Q: The target is the catalytic region of an integrase from Candidatus Scalindua japonica, and the binder is a nanobody.

Target sequence: MPRRKKVSKVKGRRICQNRTISKPDELWELDLKYGYIHGEERFYFILIIIDVFVRYVVNYHIGLSCTGKDLVLALNIAVEKHKLDTNQLIIRSDNGSQMTSKVFIKNMESYNNEVIHELIPPATPNKNAHVEAFNSILEIEFMQVRYFHSYGQAYDETIEFIDKYNTERIHGLLNWNTPIEARKAYLNGGNLG

Starting nanobody: QVQLQESGGGLVQPGGSLRLSCAASGRIYSDDMMSWFRQAPGKEREFVATALVGSSQKFYADSVQGRFTVSRDNAKNTVYLQMNSLKPEDTAVYYCAIAQVRDGYLEYKYWGQGTQVTVSS

Structure prediction before any mutation:
């Protein structure tokens, strides 16, 4: 088989572009947030992989640590489980330390241009408008109103919040459907009715 | 390689206000946290507040929620702590700290020398 064209240009970073997104699994965003565990006086990581078109969290990593390996594992599971066709998938993130790790870079190369990473530059207004709705919901409805006594509590409640967000939270921009309903509708060849 | 310098401490009456500043020099990453801690005589150092460098996330200890506000000036790499409705229990040395992600863990590696806040009549 011929060798695939490289996207692993050293030093070069792929900068995010304006794109028209028309269905699920064309554009995902990686987003790293923190939670605070009051009872243990320490932080935990909340890594989210979200499909910005249907506002669906495709996978996550929650932990007292978040390495490049944790990111790669969460991403590979999401790609294997949810990306079912040959269309190119764009993954966007900021330039966090996990996204610049050697293991992440090697993982992106292993996708052979089927999954491509784009960097969101600092101070890029309106590129993240759809994703900021999830970030606001997480921050306002969960992070700012919860007190966690332990990591175990924080872990369980964060997973429960993400599950309920996907399965129970309706959105006006999704014609008052939940993220999972919207995703299923578009993946079955339909649209929101 | 990050240096931190606090300022703004002093003596204030109960119910009064103070604003602390912490200027950071050196390399600051977007996933870093700039945090305030305090240590009263005879007590363990405790968390007060934090602001993330690359996001709007902020966190507060229960004892200061609603009275203290943390903020950042990105252009100056400076974090502020606005302390309102001060109580004698807020008397402590206040420390600025930077947490950085190292090997996937959040670690408070850099600390300032502290600034004294005294609340007394």
């Amino acid at each position: 088989m011929p060798r695939r064209k490289k996207v692993s240009k050293v030093k070069g970073r792929r900068i995010c572009q304006n794109r028209t997104i028309s269905k699920p699994d064309e554009l995902w965003e990686l987003d790293l947030k923190y939670g605070y565990i009051h009872g243990e006086e320490r932080f935990y990581f909340i890594l989210i992989i979200i499909d910005v078109f249907v506002r669906y969290v495709v996978n996550y990593h929650i932990g007292l640590s978040c390495t490049g390996k944790d990111l790669v594992l969460a991403l590979n599971i999401a790609v294997e489980k949810h990306k079912l066709d040959t269309n190119q998938l764009i993954i966007r993130s900021d330039n966090g330390s996990q996204m610049t790790s050697k293991v992440f870079i090697k993982n992106m190369e292993s996708y052979n241009n089927e999954v491509i990473h784009e960097l969101i530059p600092p101070a890029t207004p309106n590129k993240n408008a759809h994703v900021e709705a999830f970030n606001s919901i997480l921050e306002i409805e969960f992070m700012q109103v919860r007190y966690f006594h332990s990591y175990g509590q924080a872990y369980d409640e964060t997973i429960e919040f993400i599950d309920k967000y996907n399965t129970e939270r309706i959105h006006g921009l999704l014609n008052w459907n939940t993220p999972i309903e919207a995703r299923k509708a578009y993946l079955n060849g339909g649209n929101l009715g | 390689q990050v240096q931190l310098q606090e300022s703004g401490g002093g003596l204030v009456q109960p119910g009064g206000s103070l604003r602390l500043s912490c200027a950071a020099s050196g390399r600051i990453y977007s996933d870093d946290m700039m945090s305030w801690f305090r240590q009263a005589p005879g007590k363990e150092r405790e968390f007060v507040a934090t602001a993330l460098v690359g996001s709007s996330q902020k966190f507060y200890a229960d004892s200061v929620q609603g009275r203290f506000t943390v903020s950042r000036d990105n252009a100056k790499n400076t974090v502020y702590l606005q302390m309102n409705s001060l109580k004698p229990e807020d008397t402590a040395v206040y420390y600025c700290a930077i947490a950085q992600v190292r090997d996937g863990y959040l670690e408070y590696k850099y600390w300032g020398q502290g600034t004294q806040v005294t609340v007394s009549s």

What is the site like?

A: It centres on target strands carrying the aromatic residues Y34, Y36, F43 and F45, along with charged K33, E41 and R42. Helices and loops complete it. Numbering is sequential along each chain, with no antibody scheme. All structures here are modelled, and the binding effects estimated from them have not been tested experimentally.

Q: What do the nanobody mutations D31I and G104S do to complex formation?

A: It is predicted to be strongly disfavoured. In CDR1, binder D31 hydrogen-bonds to target S97 and, through its backbone, to target Y34. In CDR3, G104 makes a backbone-to-backbone hydrogen bond with target C66. The mutant cannot be placed reliably. Lost polarity at 31 or added bulk at 104 could be responsible, and the starting design stays the running best.

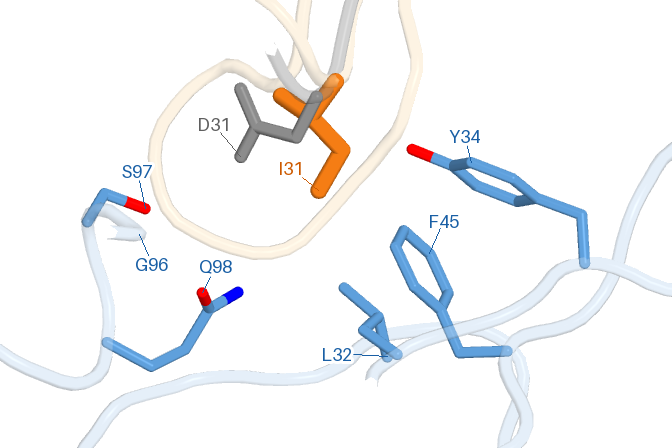
D31I is shown with the old side chain gray, the new one orange, and target residues including Y34 and S97 blue. Throughout, dashed lines are the polar contacts of just the one model drawn; the discussion ignores those that don't recur across predictions.

Q: Tell me if Y108H compromises binding.

A: Yes, predicted binding is compromised. Y108 in CDR3 only grazes target F43, and histidine makes no lasting target contact. So small a change in contacts doesn't explain the loss.

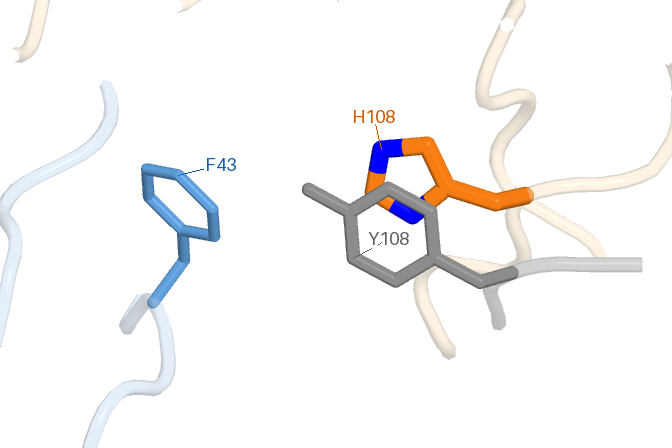
Y108H is shown with target F43.

Q: Any binding benefit from Y108I?

A: Yes, a predicted benefit, and this mutant becomes the running best. Isoleucine makes no lasting contact either, but the nanobody shifts. Binder V101 gains packing against target Y34 and F43, and binder G104 moves its backbone bond from target C66 to F43. Meanwhile, binder F47 leaves target F43, and binder Y105 leaves target S65. Since histidine also gives up tyrosine's light contact, the gain more plausibly comes from this reseating.

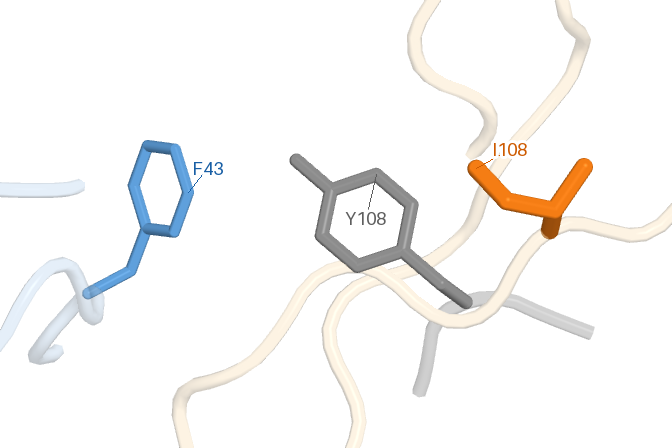
Y108I is shown with target F43.

Q: Predict the outcome of T50Y with F59W on complex formation.

A: It is predicted to be disfavoured, so neither CDR2 mutation is kept. Tyrosine at 50 rests against target F43, which threonine only brushes. F59 lies against target Y34, G35, Y36 and F43, whereas tryptophan keeps only Y34 and F43. CDR1 gains contacts with target N95 and G96, but two enlarged side chains may fit the aromatic surface less well.

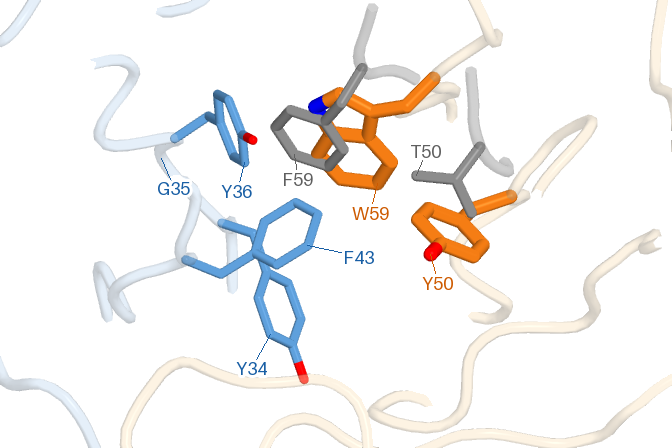
T50Y and F59W are shown with target Y34, G35, Y36 and F43.

Q: Do L52I and G104Y together compromise binding?

A: Yes, severely, in the prediction. In the running best, L52 in CDR2 sits against target Y34, and binder G104 bonds to the backbone of target F43. The mutant has no dependable placement. A ring at 104 might obstruct that close approach, though the branched isoleucine could contribute.

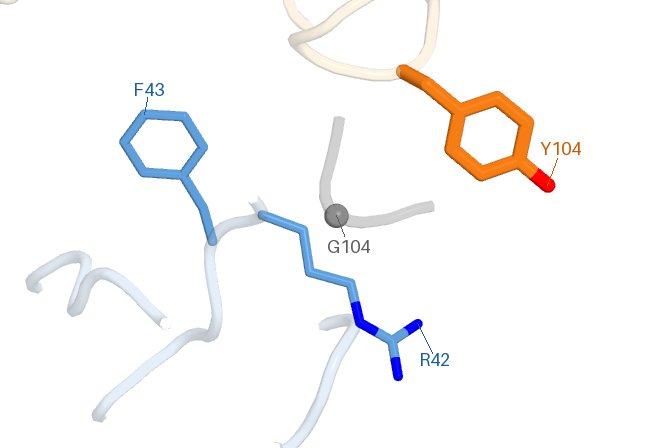
G104Y is laid onto the earlier design's pose, beside target R42 and F43.

Q: Any benefit from F59M?

A: None. It's a large predicted liability. The binder's phenylalanine spans target Y34, G35, Y36 and F43, and with methionine the binding arrangement is uncertain. Both are hydrophobic, which suggests that the flat, rigid shape of the ring matters among these aromatic neighbours.

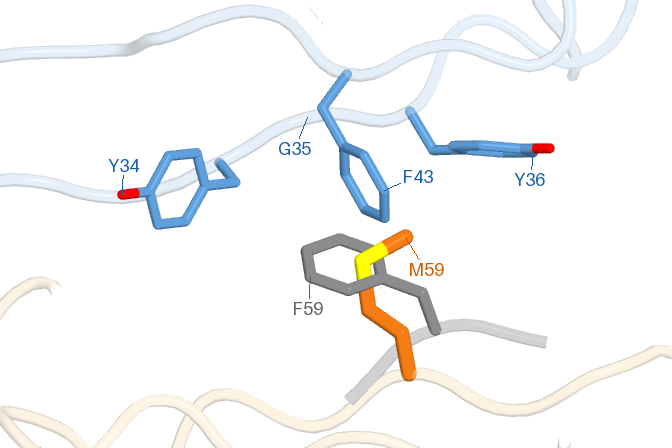
F59M is shown with target Y34, G35, Y36 and F43.

Q: How does complex formation fare with K58R and V101F?

A: It is predicted to be heavily disfavoured. Binder K58 has no persistent target contact, while V101 nestles against target Y34, F43 and F45. No reliable complex emerges. Phenylalanine may be too big for valine's space, but its effect can't be separated from that of K58R.

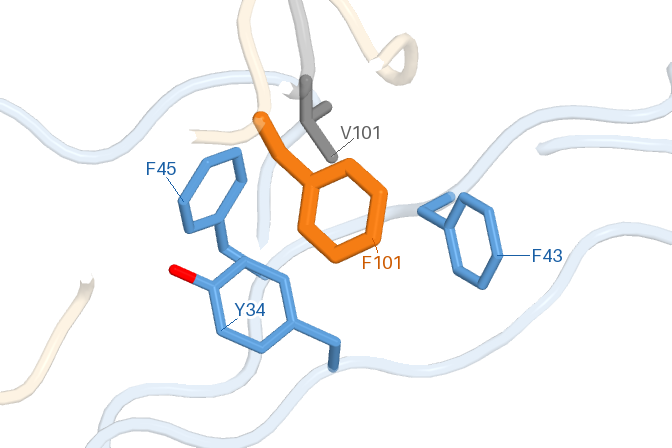
V101F is shown with target Y34, F43 and F45.

Q: Tell me if D103Q compromises binding.

A: No, predicted binding is about the same. This CDR3 aspartate skims target R42, and glutamine skims target R42 and L64. The negative charge apparently contributes little despite the nearby arginine. The running best keeps D103.

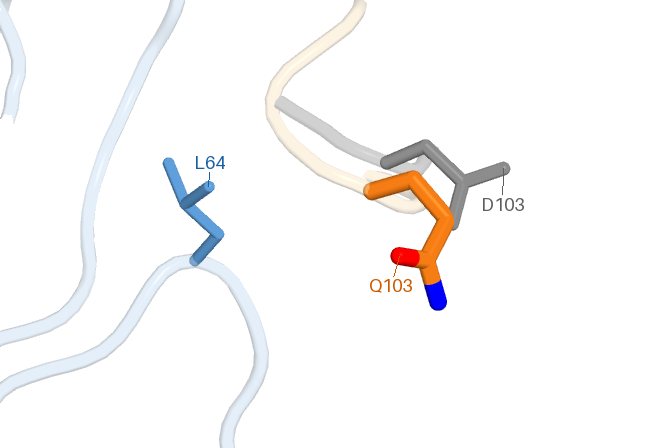
D103Q is shown with target L64.

Q: Any binding benefit from Q57R with V101S?

A: None, and the predicted loss is large. Q57 in CDR2 lies against target K33 and Y34 and hydrogen-bonds to the Y34 backbone. Arginine keeps that bond and adds a salt bridge to target E139, but brings its positive charge close to target K33. Serine at 101 trades valine's aromatic packing for glancing contacts.

The nanobody also shifts, losing the bond from its G104 to target F43 and the packing of its Y105 against target R42. Charge repulsion, lost hydrophobic contact or both may outweigh the salt bridge.

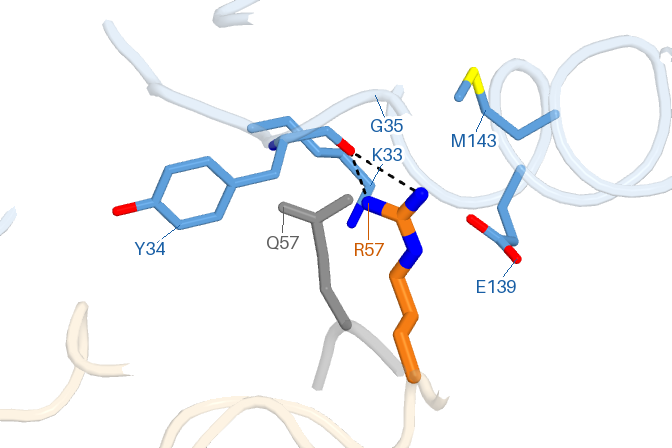
Q57R is shown with target residues including K33, Y34 and E139.

Q: Predict the effect of L52Y with D103Q on complex formation.

A: It is expected to be disfavoured. Tyrosine at 52 keeps leucine's contact with target Y34 and adds packing and a hydrogen bond at target L32, while binder Q103 again just skims the surface. Because D103Q alone is neutral, L52Y is the likelier cause, although its added contacts don't reveal why.

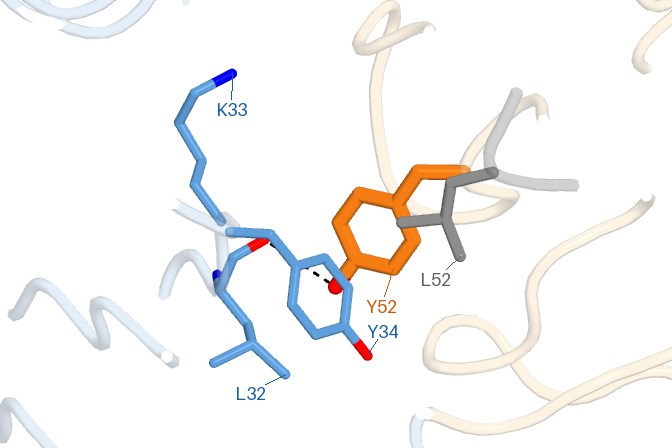
L52Y is shown with target L32, K33 and Y34.

Q: Does G104A compromise binding?

A: Yes, predicted binding is badly compromised. Glycine pairs its backbone with that of target F43, and one added methyl group leaves no trustworthy placement. The loop probably needs glycine's small size or its unusual backbone angles. That also fits the mutants carrying serine or tyrosine here.

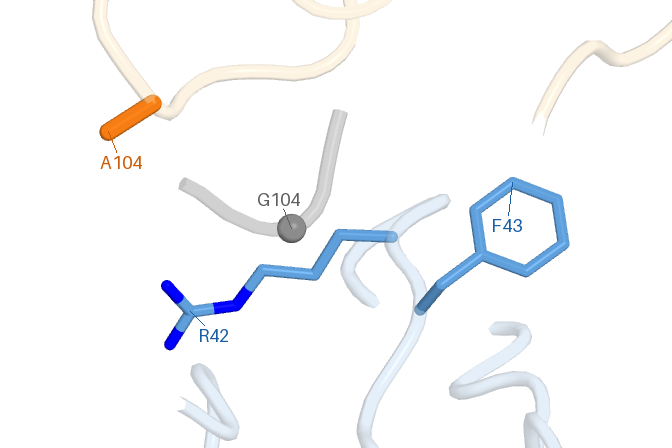
G104A is laid onto the earlier design's pose, beside target R42 and F43.

Q: Any benefit from Y105W?

A: No predicted benefit, and no harm. Either ring at this CDR3 position leans on target R42, so the larger one seems to add nothing. The running best is unchanged.

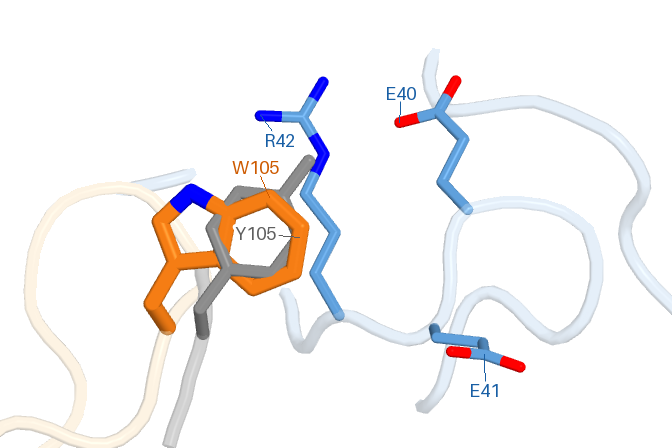
Y105W is shown with target E40, E41 and R42.

Q: What do L52V and Y105R do to complex formation?

A: It is predicted to be favoured, and both join Y108I in the running best. Valine keeps leucine's contact with target Y34 using a smaller side chain. Arginine, like tyrosine, lies against target R42, despite their shared positive charge. The neighbouring target residues E40 and E41 may offset the repulsion, but neither mutation can be credited separately.

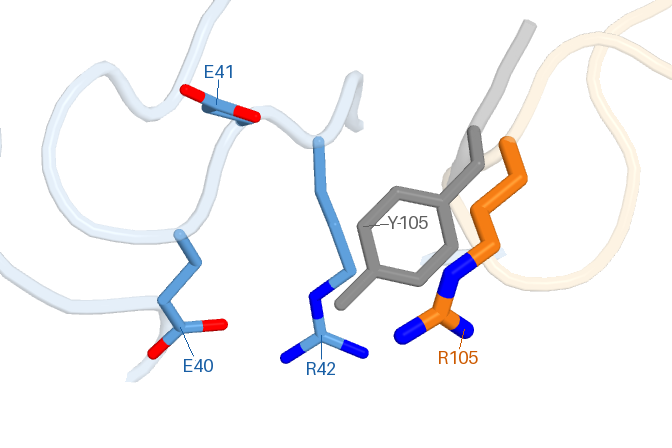
Y105R is shown with target E40, E41 and R42.

Q: Tell me if S30N with F59Y compromises binding.

A: Yes, by a wide predicted margin. S30 in CDR1 hydrogen-bonds to target D94 and the backbone of target G96, and asparagine keeps only the D94 bond. Tyrosine at 59 retains the aromatic packing and adds a bond to the target's Y34 backbone. CDR1 also gains contacts with target S97 and Q98. The lost bond or the cost of burying a hydroxyl might matter, but the contacts don't account for so large a drop.

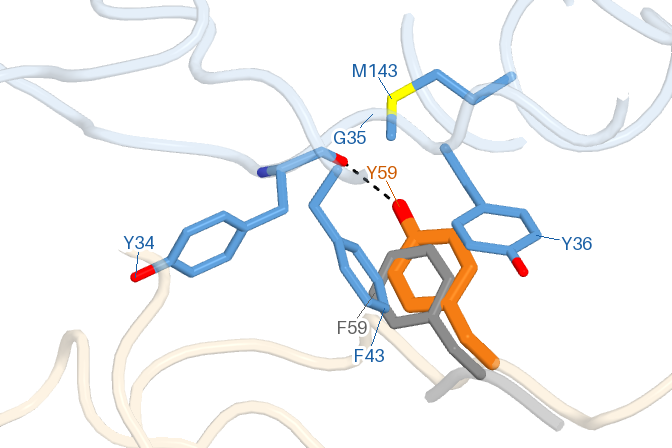
F59Y is shown with target residues including Y34, Y36 and F43.

Q: Any binding benefit from Y29N?

A: Neither benefit nor harm is predicted, and it isn't carried forward. Binder Y29 only brushes target N95, and asparagine makes no sustained contact, so the ring appears dispensable.

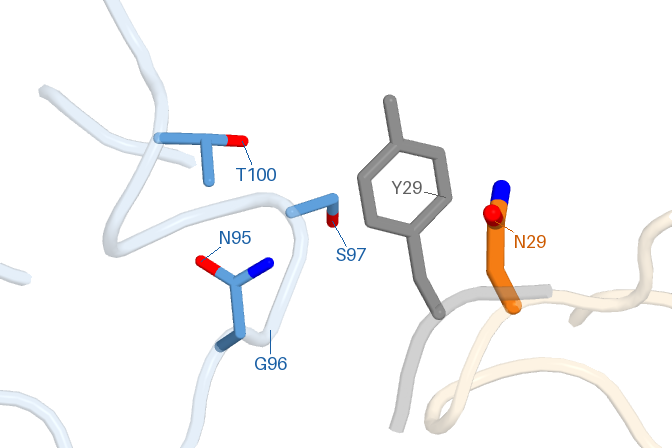
Y29N is shown with target N95, G96, S97 and T100.

Q: Predict the outcome of S30Y with F59R.

A: Complex formation is predicted to be disfavoured. Tyrosine at 30 exchanges serine's bonds to target D94 and G96 for bonds to the target's own D31 and the backbones of its L32 and N95. Binder Y29 gains packing too. Arginine at 59 still meets target Y36 and F43 but loses Y34. That loss may outweigh the gains, though either mutation could be responsible.

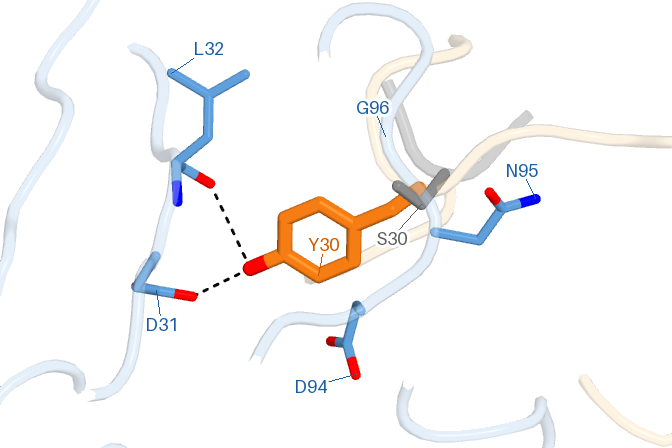
S30Y is shown with target D31, L32, D94, N95 and G96.

Q: Do Y29S and D31G in the nanobody compromise binding?

A: They don't; they are predicted to strengthen it, and both are kept. Serine at 29 gives up a faint contact with target N95. Glycine at 31 keeps the backbone bond to target Y34 while shedding aspartate's packing against target G96 and S97 and its bonds to S97. Fewer contacts don't explain a gain. Glycine may relax the loop or avoid partly burying a charge, but its effect isn't isolated from Y29S.

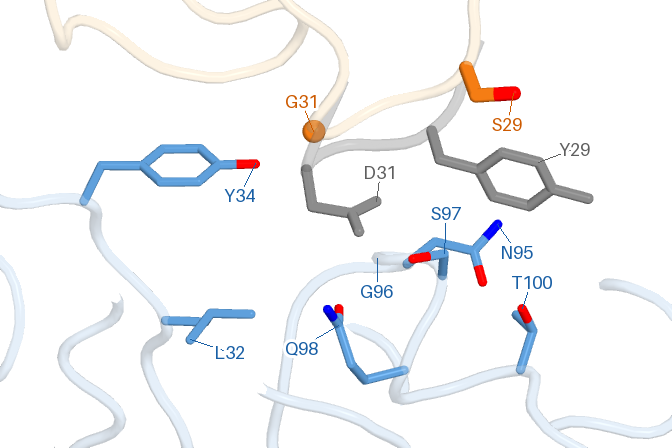
Y29S and D31G are shown with target residues including Y34, N95, G96 and S97.

Q: Which design is best overall?

A: The one carrying Y29S, D31G, L52V, Y105R and Y108I. It is predicted to bind far better than the start, and its interface is modelled with confidence.

Final nanobody: QVQLQESGGGLVQPGGSLRLSCAASGRISSGDMMSWFRQAPGKEREFVATAVVGSSQKFYADSVQGRFTVSRDNAKNTVYLQMNSLKPEDTAVYYCAIAQVRDGRLEIKYWGQGTQVTVSS

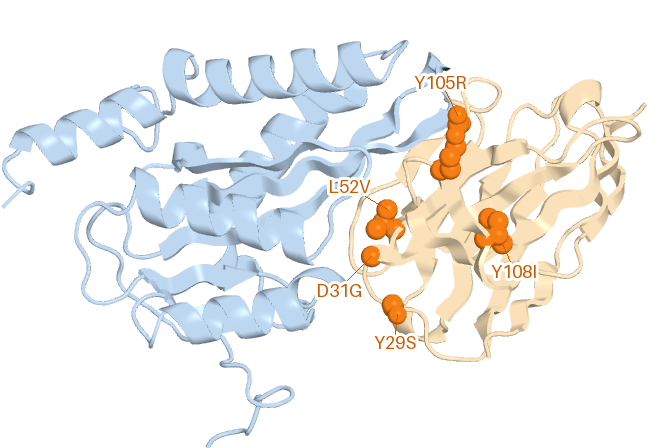
The whole final complex is shown with the target pale blue, the binder pale orange, and side chains that differ from the start as orange spheres.

Q: What does this target want from a binder?

A: The predictions favour well-fitted hydrophobic cover for target Y34, Y36, F43 and F45. That means phenylalanine at binder position 59 and compact residues such as valine at 52 and 101, supported by binder M33, T50 and L106. They also favour glycine at 104, whose backbone pairs with target F43 and L64 in the final model.

Hydrogen bonds surround this core, from binder G31 and Q57 to target Y34, from binder D62 to target Y147, and from binder R105 to the backbone of target E40. Isoleucine at binder position 108 seems to help indirectly, while 29, 103 and 105 tolerate some change.

The predictions argue against adding a side chain at 104 or replacing F59. Less certainly, since the evidence comes from paired mutations, they discourage large rings at 50, 52 and 101, serine at 101, and replacing binder S30. Extra hydrogen bonds or a salt bridge are not enough reason to expect tighter binding here.